# Nanobody variants against a TrkA family potassium uptake protein

The target is a TrkA family potassium uptake protein from Eubacteriales, possibly a single domain of it. The modelled site spans strands, helical residues and loops, and combines hydrophobic side chains with polar and charged ones.

Target sequence: MAKDTKQYLIFGVGRFGSALARKLSEDGHEVLAVDSDENRVRSIAPYVMQALQMEASDEEGVRSLGVRNFDAVVVSIGDNLKNSILMTLTCKDLGARYLVAKAADEAHARVLEKIGADRVVFPERDAGIRLAKTISSPNVRELMSLSGGFTLEDVRAPEAWVGHTLKQLDIRRRYNVSILLISRNGEAPITPNADTLINRGDELLVLGMQDDVNNVERLVQA

Starting nanobody (VHH) sequence: QVQLQESGGGLVQAGGSLRLSCAASERISSFLAMGWYRQAPGKEREFVATIFVSGMTVYADSVKGRFTISRDNAKNTVYLQMNSLKPEDTAVYYCAALERKGKRTVFYWGQGTQVTVSS

Predicted structure:
Amino acid sequence: MAKDTKQYLIFGVGRFGSALARKLSEDGHEVLAVDSDENRVRSIAPYVMQALQMEASDEEGVRSLGVRNFDAVVVSIGDNLKNSILMTLTCKDLGARYLVAKAADEAHARVLEKIGADRVVFPERDAGIRLAKTISSPNVRELMSLSGGFTLEDVRAPEAWVGHTLKQLDIRRRYNVSILLISRNGEAPITPNADTLINRGDELLVLGMQDDVNNVERLVQA
Amino acid sequence: QVQLQESGGGLVQAGGSLRLSCAASERISSFLAMGWYRQAPGKEREFVATIFVSGMTVYADSVKGRFTISRDNAKNTVYLQMNSLKPEDTAVYYCAALERKGKRTVFYWGQGTQVTVSS
Repeated sequence: MAKDTKQYLIFGVGRFGSALARKLSEDGHEVLAVDSDENRVRSIAPYVMQALQMEASDEEGVRSLGVRNFDAVVVSIGDNLKNSILMTLTCKDLGARYLVAKAADEAHARVLEKIGADRVVFPERDAGIRLAKTISSPNVRELMSLSGGFTLEDVRAPEAWVGHTLKQLDIRRRYNVSILLISRNGEAPITPNADTLINRGDELLVLGMQDDVNNVERLVQA
Repeated sequence: QVQLQESGGGLVQAGGSLRLSCAASERISSFLAMGWYRQAPGKEREFVATIFVSGMTVYADSVKGRFTISRDNAKNTVYLQMNSLKPEDTAVYYCAALERKGKRTVFYWGQGTQVTVSS
């Protein structure tokens, strides 16, 4: 019996919201899914603990849900900017512990951040960026996107680095990235130090700001 | 018109237990949710617990593990079992129900029942 079962409140169960609700439920969490569209509510109901039809403008109804007592609240209303902002503000005012909001564009995102959303997501944009990396950069495999613009990526060693030590290359200062591990010949990863030589074919686990990692990637392609 | 009648309040020693009942004038299975709120003197009314039509429950952190909300559809009654009571649980406890009417929701309150926990 897990005390770690969490409770989530999701407003809006379109494509993103329904996938989120189903995954959280599949992972054993209790989900309350809310949408103004009767068909969307009917569609998600078999997959979540509770589904409700409720208008974004129904502030008394929203108050009654116990917003502040959910582990996270997600506002995933993508087809009405006004309702997205209204719901996000209402949930913030009601004391949501962790408030995530889906944004349609950068201006929308800035408003949601000013209102007090703890996290703003761009599912379609982020998926497109991720796909672009995988189809255009066969030598790079993104492992993780981190907050603050940092990323963790698997990068093939640039040819220009082969035969030099990390000290000689001065990677952190010249490229603003950290090399955390080196994978060589399919063997146990190498924890690099200043004297570690870069061999042709090495796969480097690189941590850095996206633009800085992109600069390293460009060296590989050259 | 929906009427909610609370009962089961009273005076109890710290560490003790009480069970509150809320009888509804209409079928509770037609409500989206029923719940309990409380108000101590000089404070705002605060959320205690909710039970949704599916049986999903949500609790305030201050009562989680000590209080249990449940319902009996046949008796049109919602219960709040309160264990390990503390003096800070002293308040008027209100039953509430949320009903869907067309495209809007309507919120009903009971008149409240006093719970007093002495140290």

All structures and binding effects here are computed rather than measured, and may be mistaken. Numbering is sequential along each chain and follows no antibody scheme.

In the starting model, the binder's CDR2 lies against the target's strands, CDR3 reaches target Gln53, Asp58 and Ser64, and CDR1 and the framework add further contacts. Each trial mutates the reference, meaning the best binder so far, and is compared with it.

## Trial 1: p.Phe52Tyr

Consider p.Phe52Tyr: relative to the reference, predicted affinity is sharply lowered. Binder Phe52, in CDR2, rests against target Leu32, Gln50, Leu52 and Leu65, whereas the tyrosine variant cannot be placed reliably on the target. Tyrosine keeps the ring but adds a hydroxyl, which may be costly to bury among leucines. Phe52 stays.

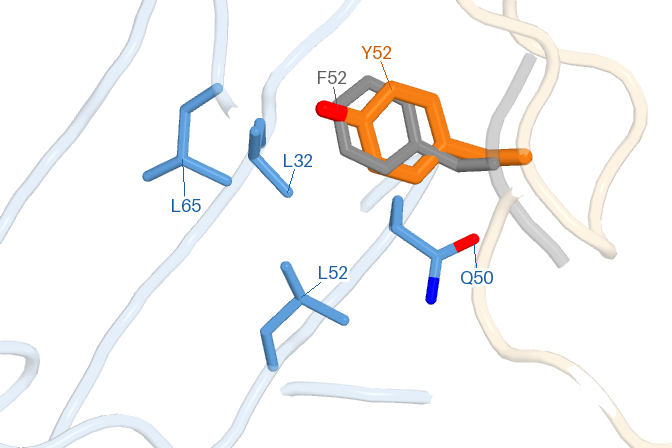
Close-up of p.Phe52Tyr, with the old side chain in gray, the new one in orange, and target Leu32, Gln50, Leu52 and Leu65 in blue. Here and below, any dashes link polar atoms that lie close in one sampled model; the text counts only contacts that most of the models share.

## Trial 2: p.Phe52Ser

For the p.Phe52Ser variant, the computed strength of binding shrinks greatly. No dependable pose emerges. Serine is small and polar, so it probably leaves bare the target leucines that the phenyl ring covers. The mutation is dropped.

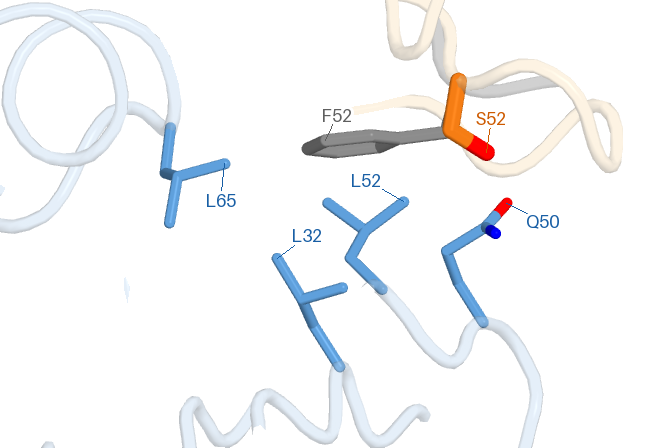
The p.Phe52Ser variant laid onto the reference pose, with target Leu32, Gln50, Leu52 and Leu65.

## Trial 3: p.Thr105Ser

With p.Thr105Ser, the predicted affinity stays about where it was. Binder Thr105, in CDR3, hydrogen-bonds to target Asp58 through backbone and side chain, and also leans against it. Serine keeps the hydrogen bonds but loses the packing, and binder Ser54 no longer packs against target Gln50. The threonine methyl group therefore seems dispensable, but removing it brings no clear gain and the reference keeps Thr105.

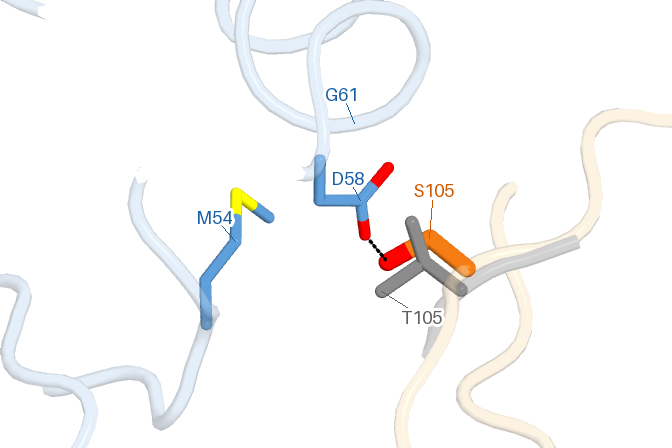
Close-up of p.Thr105Ser with target Met54, Asp58 and Gly61.

## Trial 4: p.Met56Tyr and p.Thr105Lys

With p.Met56Tyr and p.Thr105Lys in place, modelled binding falls. In the reference, CDR2 Met56 nestles among target Glu30, Val31, Leu32, Met49 and Phe70, while binder Thr105 bonds to target Asp58. The variant's placement is too uncertain to assign new contacts. A rigid ring replaces a flexible chain at one position and a long cation replaces a short hydroxyl side chain at the other; either could be responsible. Neither is kept.

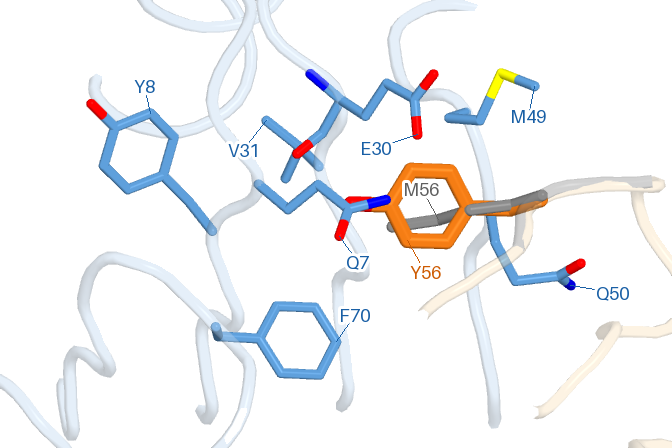
The p.Met56Tyr mutation, with the variant laid onto the reference pose beside target Gln7, Tyr8, Glu30, Val31, Met49, Gln50 and Phe70.

## Trial 5: p.Thr105Arg

Consider p.Thr105Arg: expected affinity is much lower than that of the reference. Arginine might in principle pair with target Asp58, yet the threonine's hydrogen bonds give way to a complex with no well-defined arrangement. Together with the tolerance of serine, this suggests that a short hydroxyl side chain suits the position better than a long, positive one. Thr105 remains.

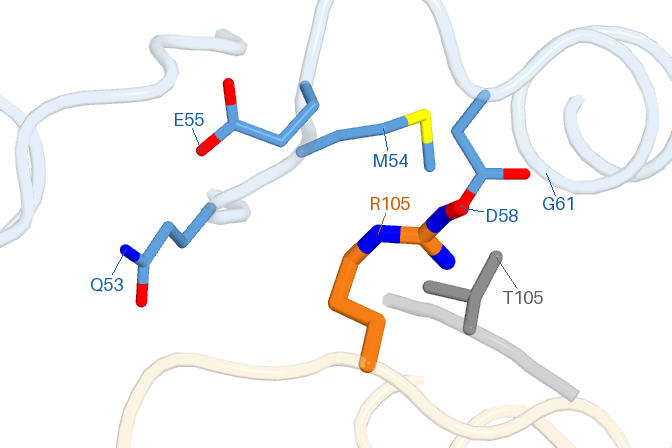
Close-up of p.Thr105Arg with target Gln53, Met54, Glu55, Asp58 and Gly61.

## Trial 6: p.Phe52Asn and p.Val53Ile

For the variant carrying p.Phe52Asn and p.Val53Ile, predicted binding strength shrinks severely. In the reference, binder Phe52 covers the target's leucine patch, while its CDR2 neighbour Val53 only grazes target Gln50. The variant has no trustworthy pose. Exchanging the ring for a polar amide is the likelier cause, given the earlier results at position 52, although the mutations are not tested separately. Both are discarded.

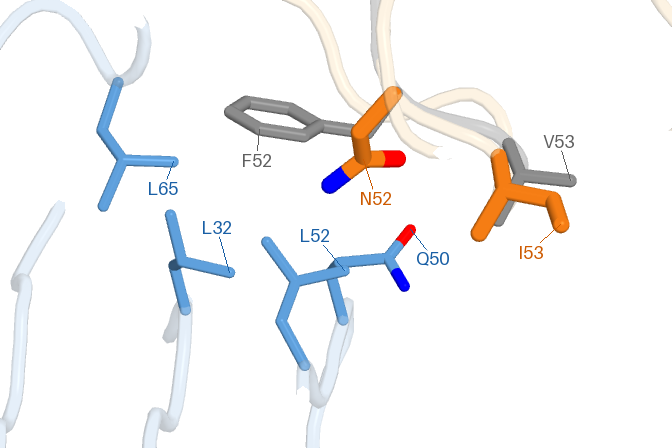
The p.Phe52Asn and p.Val53Ile variant laid onto the reference pose, with target Leu32, Gln50, Leu52 and Leu65.

## Trial 7: p.Met56Phe

With p.Met56Phe, the computed affinity for the target falls steeply. Methionine fits against target Val31, Leu32, Met49 and their neighbours, but with phenylalanine the binder finds no reliable position. Hydrophobicity alone appears insufficient here, perhaps because the surface needs a slender chain that can bend to fit. Met56 is retained.

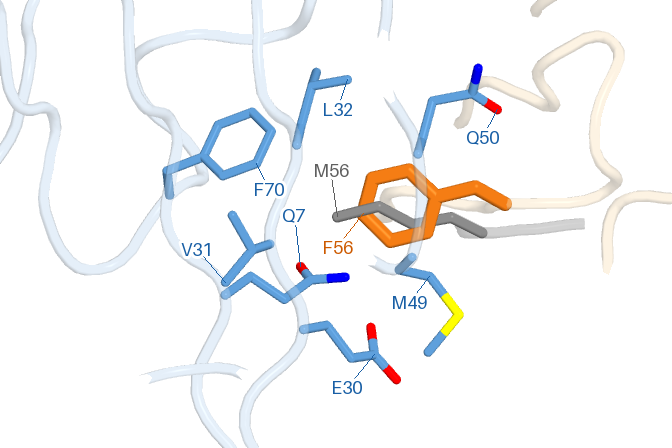
Close-up of p.Met56Phe with target Gln7, Glu30, Val31, Leu32, Met49, Gln50 and Phe70.

## Trial 8: p.Met56Gln

With p.Met56Gln in place, predicted binding falls. The binder adopts a different pose, in which Gln56 hydrogen-bonds to target Ser178 instead of making methionine's contacts. Glutamine has similar length and flexibility, so its polar amide is plausibly a poor match for the largely nonpolar original surroundings. The reference is unchanged.

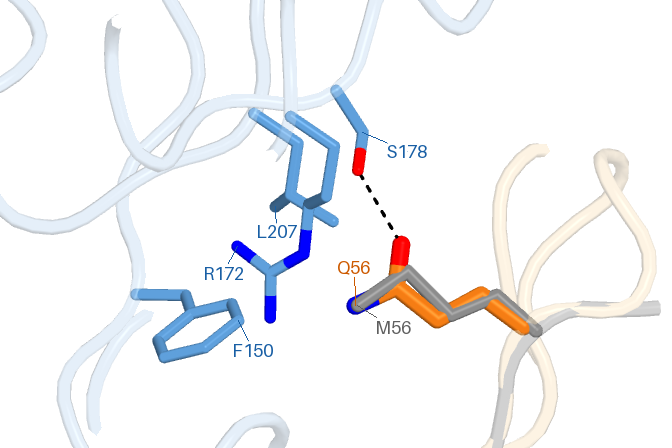
Close-up of p.Met56Gln, with the reference binder laid onto the new pose near target Phe150, Arg172, Ser178 and Leu207.

## Trial 9: p.Arg100Leu

Consider p.Arg100Leu: modelled affinity is neither appreciably raised nor lowered. Binder Arg100, in CDR3, lies along target Gln53 and hydrogen-bonds to its backbone and side chain; leucine keeps only the packing. Elsewhere, binder Thr105 gains contact with target Met54 and binder Phe107 with target Glu60, while binder Ser54 loses its packing against target Gln50. The arginine's hydrogen bonds may contribute little, or the new contacts may offset their loss. Leucine is not carried forward.

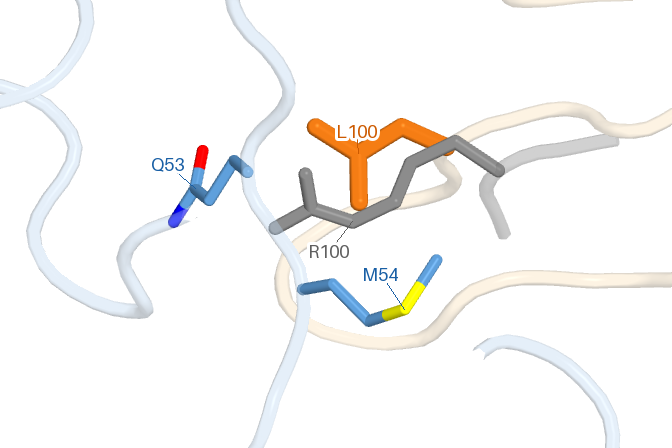
Close-up of p.Arg100Leu with target Gln53 and Met54.

## Trial 10: p.Phe52Glu

For the p.Phe52Glu variant, the expected strength of binding shrinks drastically. The model offers no credible placement for this binder. In the reference pose, glutamate would bring a negative charge to the spot where the phenyl ring meets target Leu32, Leu52 and Leu65, probably at a heavy cost in lost hydration. Phe52 is kept.

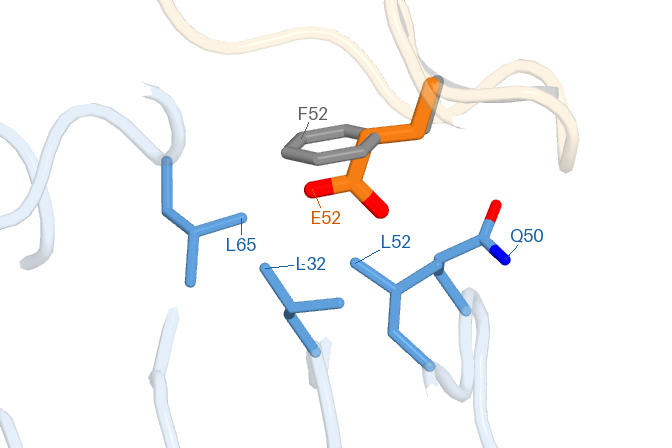
The p.Phe52Glu variant laid onto the reference pose, with target Leu32, Gln50, Leu52 and Leu65.

## Trial 11: p.Phe107Leu

With p.Phe107Leu, the predicted affinity for the target rises greatly. This CDR3 position sits against the target's helical Ser64 both before and after the mutation, so the contacts do not explain the gain. One possibility is that the smaller aliphatic side chain fits more easily beside the helix. The variant becomes the reference.

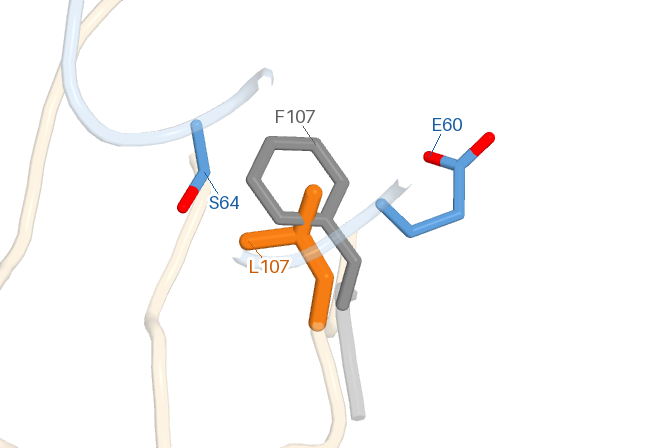
Close-up of p.Phe107Leu with target Glu60 and Ser64.

## Trial 12: p.Met56His

With p.Met56His in place, computed binding falls far below that of the new reference. There, binder Met56 touches target Glu30, Val31, Leu32, Met49, Gln50 and Phe70, whereas the histidine variant's pose is unresolved. Histidine is both rigid and polar, and may combine the drawbacks inferred for phenylalanine and glutamine. The mutation is set aside.

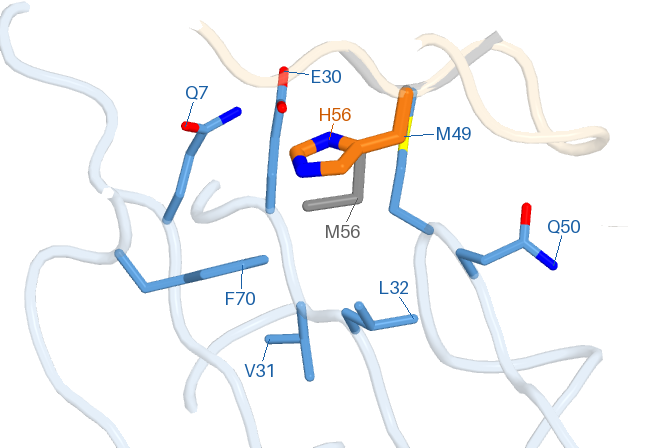
The p.Met56His variant laid onto the reference pose, with target Gln7, Glu30, Val31, Leu32, Met49, Gln50 and Phe70.

## Trial 13: p.Arg100Lys and p.Arg104Gly

Consider p.Arg100Lys together with p.Arg104Gly: relative to the reference, predicted affinity is raised. Binder Lys100 preserves the arginine's hydrogen bonding and packing with target Gln53 and adds a salt bridge to target Glu38. Position 104, also in CDR3, only brushes target Asp58 as either arginine or glycine. The gain could reflect the new charge pair, greater loop freedom from glycine, or both. The two mutations enter the reference together.

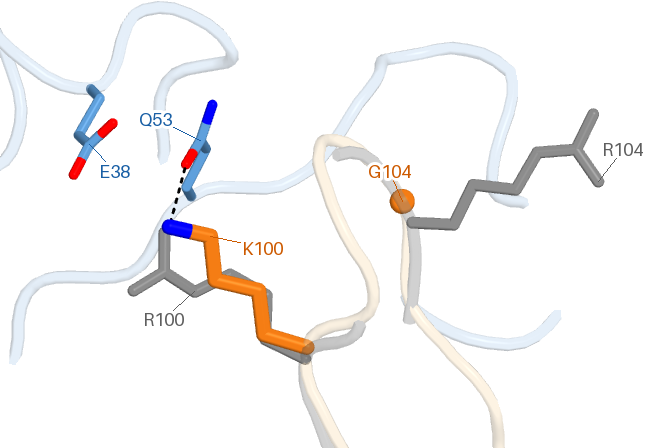
Close-up of p.Arg100Lys and p.Arg104Gly with target Glu38 and Gln53.

## Trial 14: p.Ala33Ser

For the p.Ala33Ser variant, the modelled strength of binding grows. Neither alanine nor serine at this CDR1 position makes a persistent contact with the target, so direct interactions leave the result unexplained. An indirect effect on the binder's loops is conceivable. The mutation is carried forward.

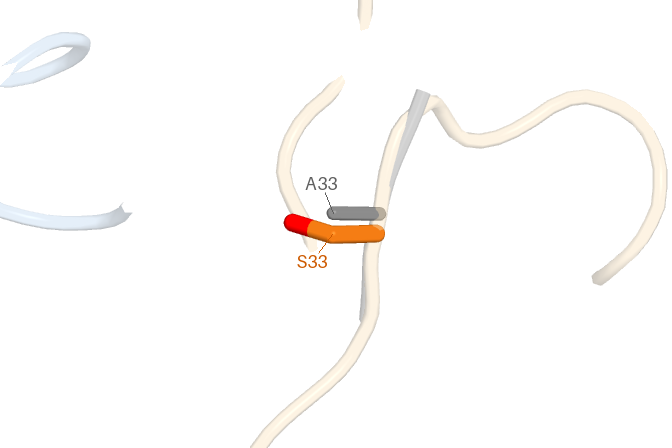
Close-up of p.Ala33Ser, with no target residue near enough to be drawn.

## The final design

The best design overall carries p.Ala33Ser, p.Arg100Lys, p.Arg104Gly and p.Phe107Leu. It is predicted to bind far better than the starting nanobody, and its interface is modelled with confidence.

Final sequence: QVQLQESGGGLVQAGGSLRLSCAASERISSFLSMGWYRQAPGKEREFVATIFVSGMTVYADSVKGRFTISRDNAKNTVYLQMNSLKPEDTAVYYCAALEKKGKGTVLYWGQGTQVTVSS

In this model, binder Tyr37 hydrogen-bonds to the backbone of target Ser64, and binder Lys103 rests against target Glu55. Binder Lys100 still engages target Gln53, but its salt bridge to target Glu38 is no longer evident, which makes that pairing an uncertain explanation for the earlier gain.

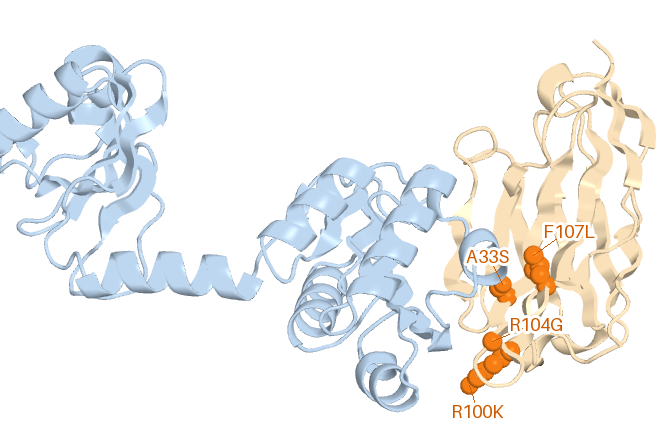
The final complex, with the target in pale blue, the binder in pale orange and the side chains that differ from the start as orange spheres.

## What this target wants from a binder

The predictions favor a closely fitted hydrophobic centre in CDR2: phenylalanine at binder position 52, against target Leu32, Leu52 and Leu65, and flexible methionine at 56, against target Val31, Leu32, Met49 and Phe70. Around it, binder Ser54 and Thr57 supply hydrogen bonds, framework Phe47 meets target Gly66 and Asn69, and framework Asp61 pairs with target Arg97, although no trial tests these supporting positions.

In CDR3, the predictions favor leucine over phenylalanine at 107, and threonine or serine at 105 to bond with target Asp58. Position 100 is more permissive, with lysine favored in combination with Gly104. Serine is preferred to alanine at CDR1 position 33, apparently indirectly. The substitutions to avoid, on this computed evidence, are polar or charged groups at 52, including the tyrosine hydroxyl, rings or a polar amide at 56, and long cations at 105.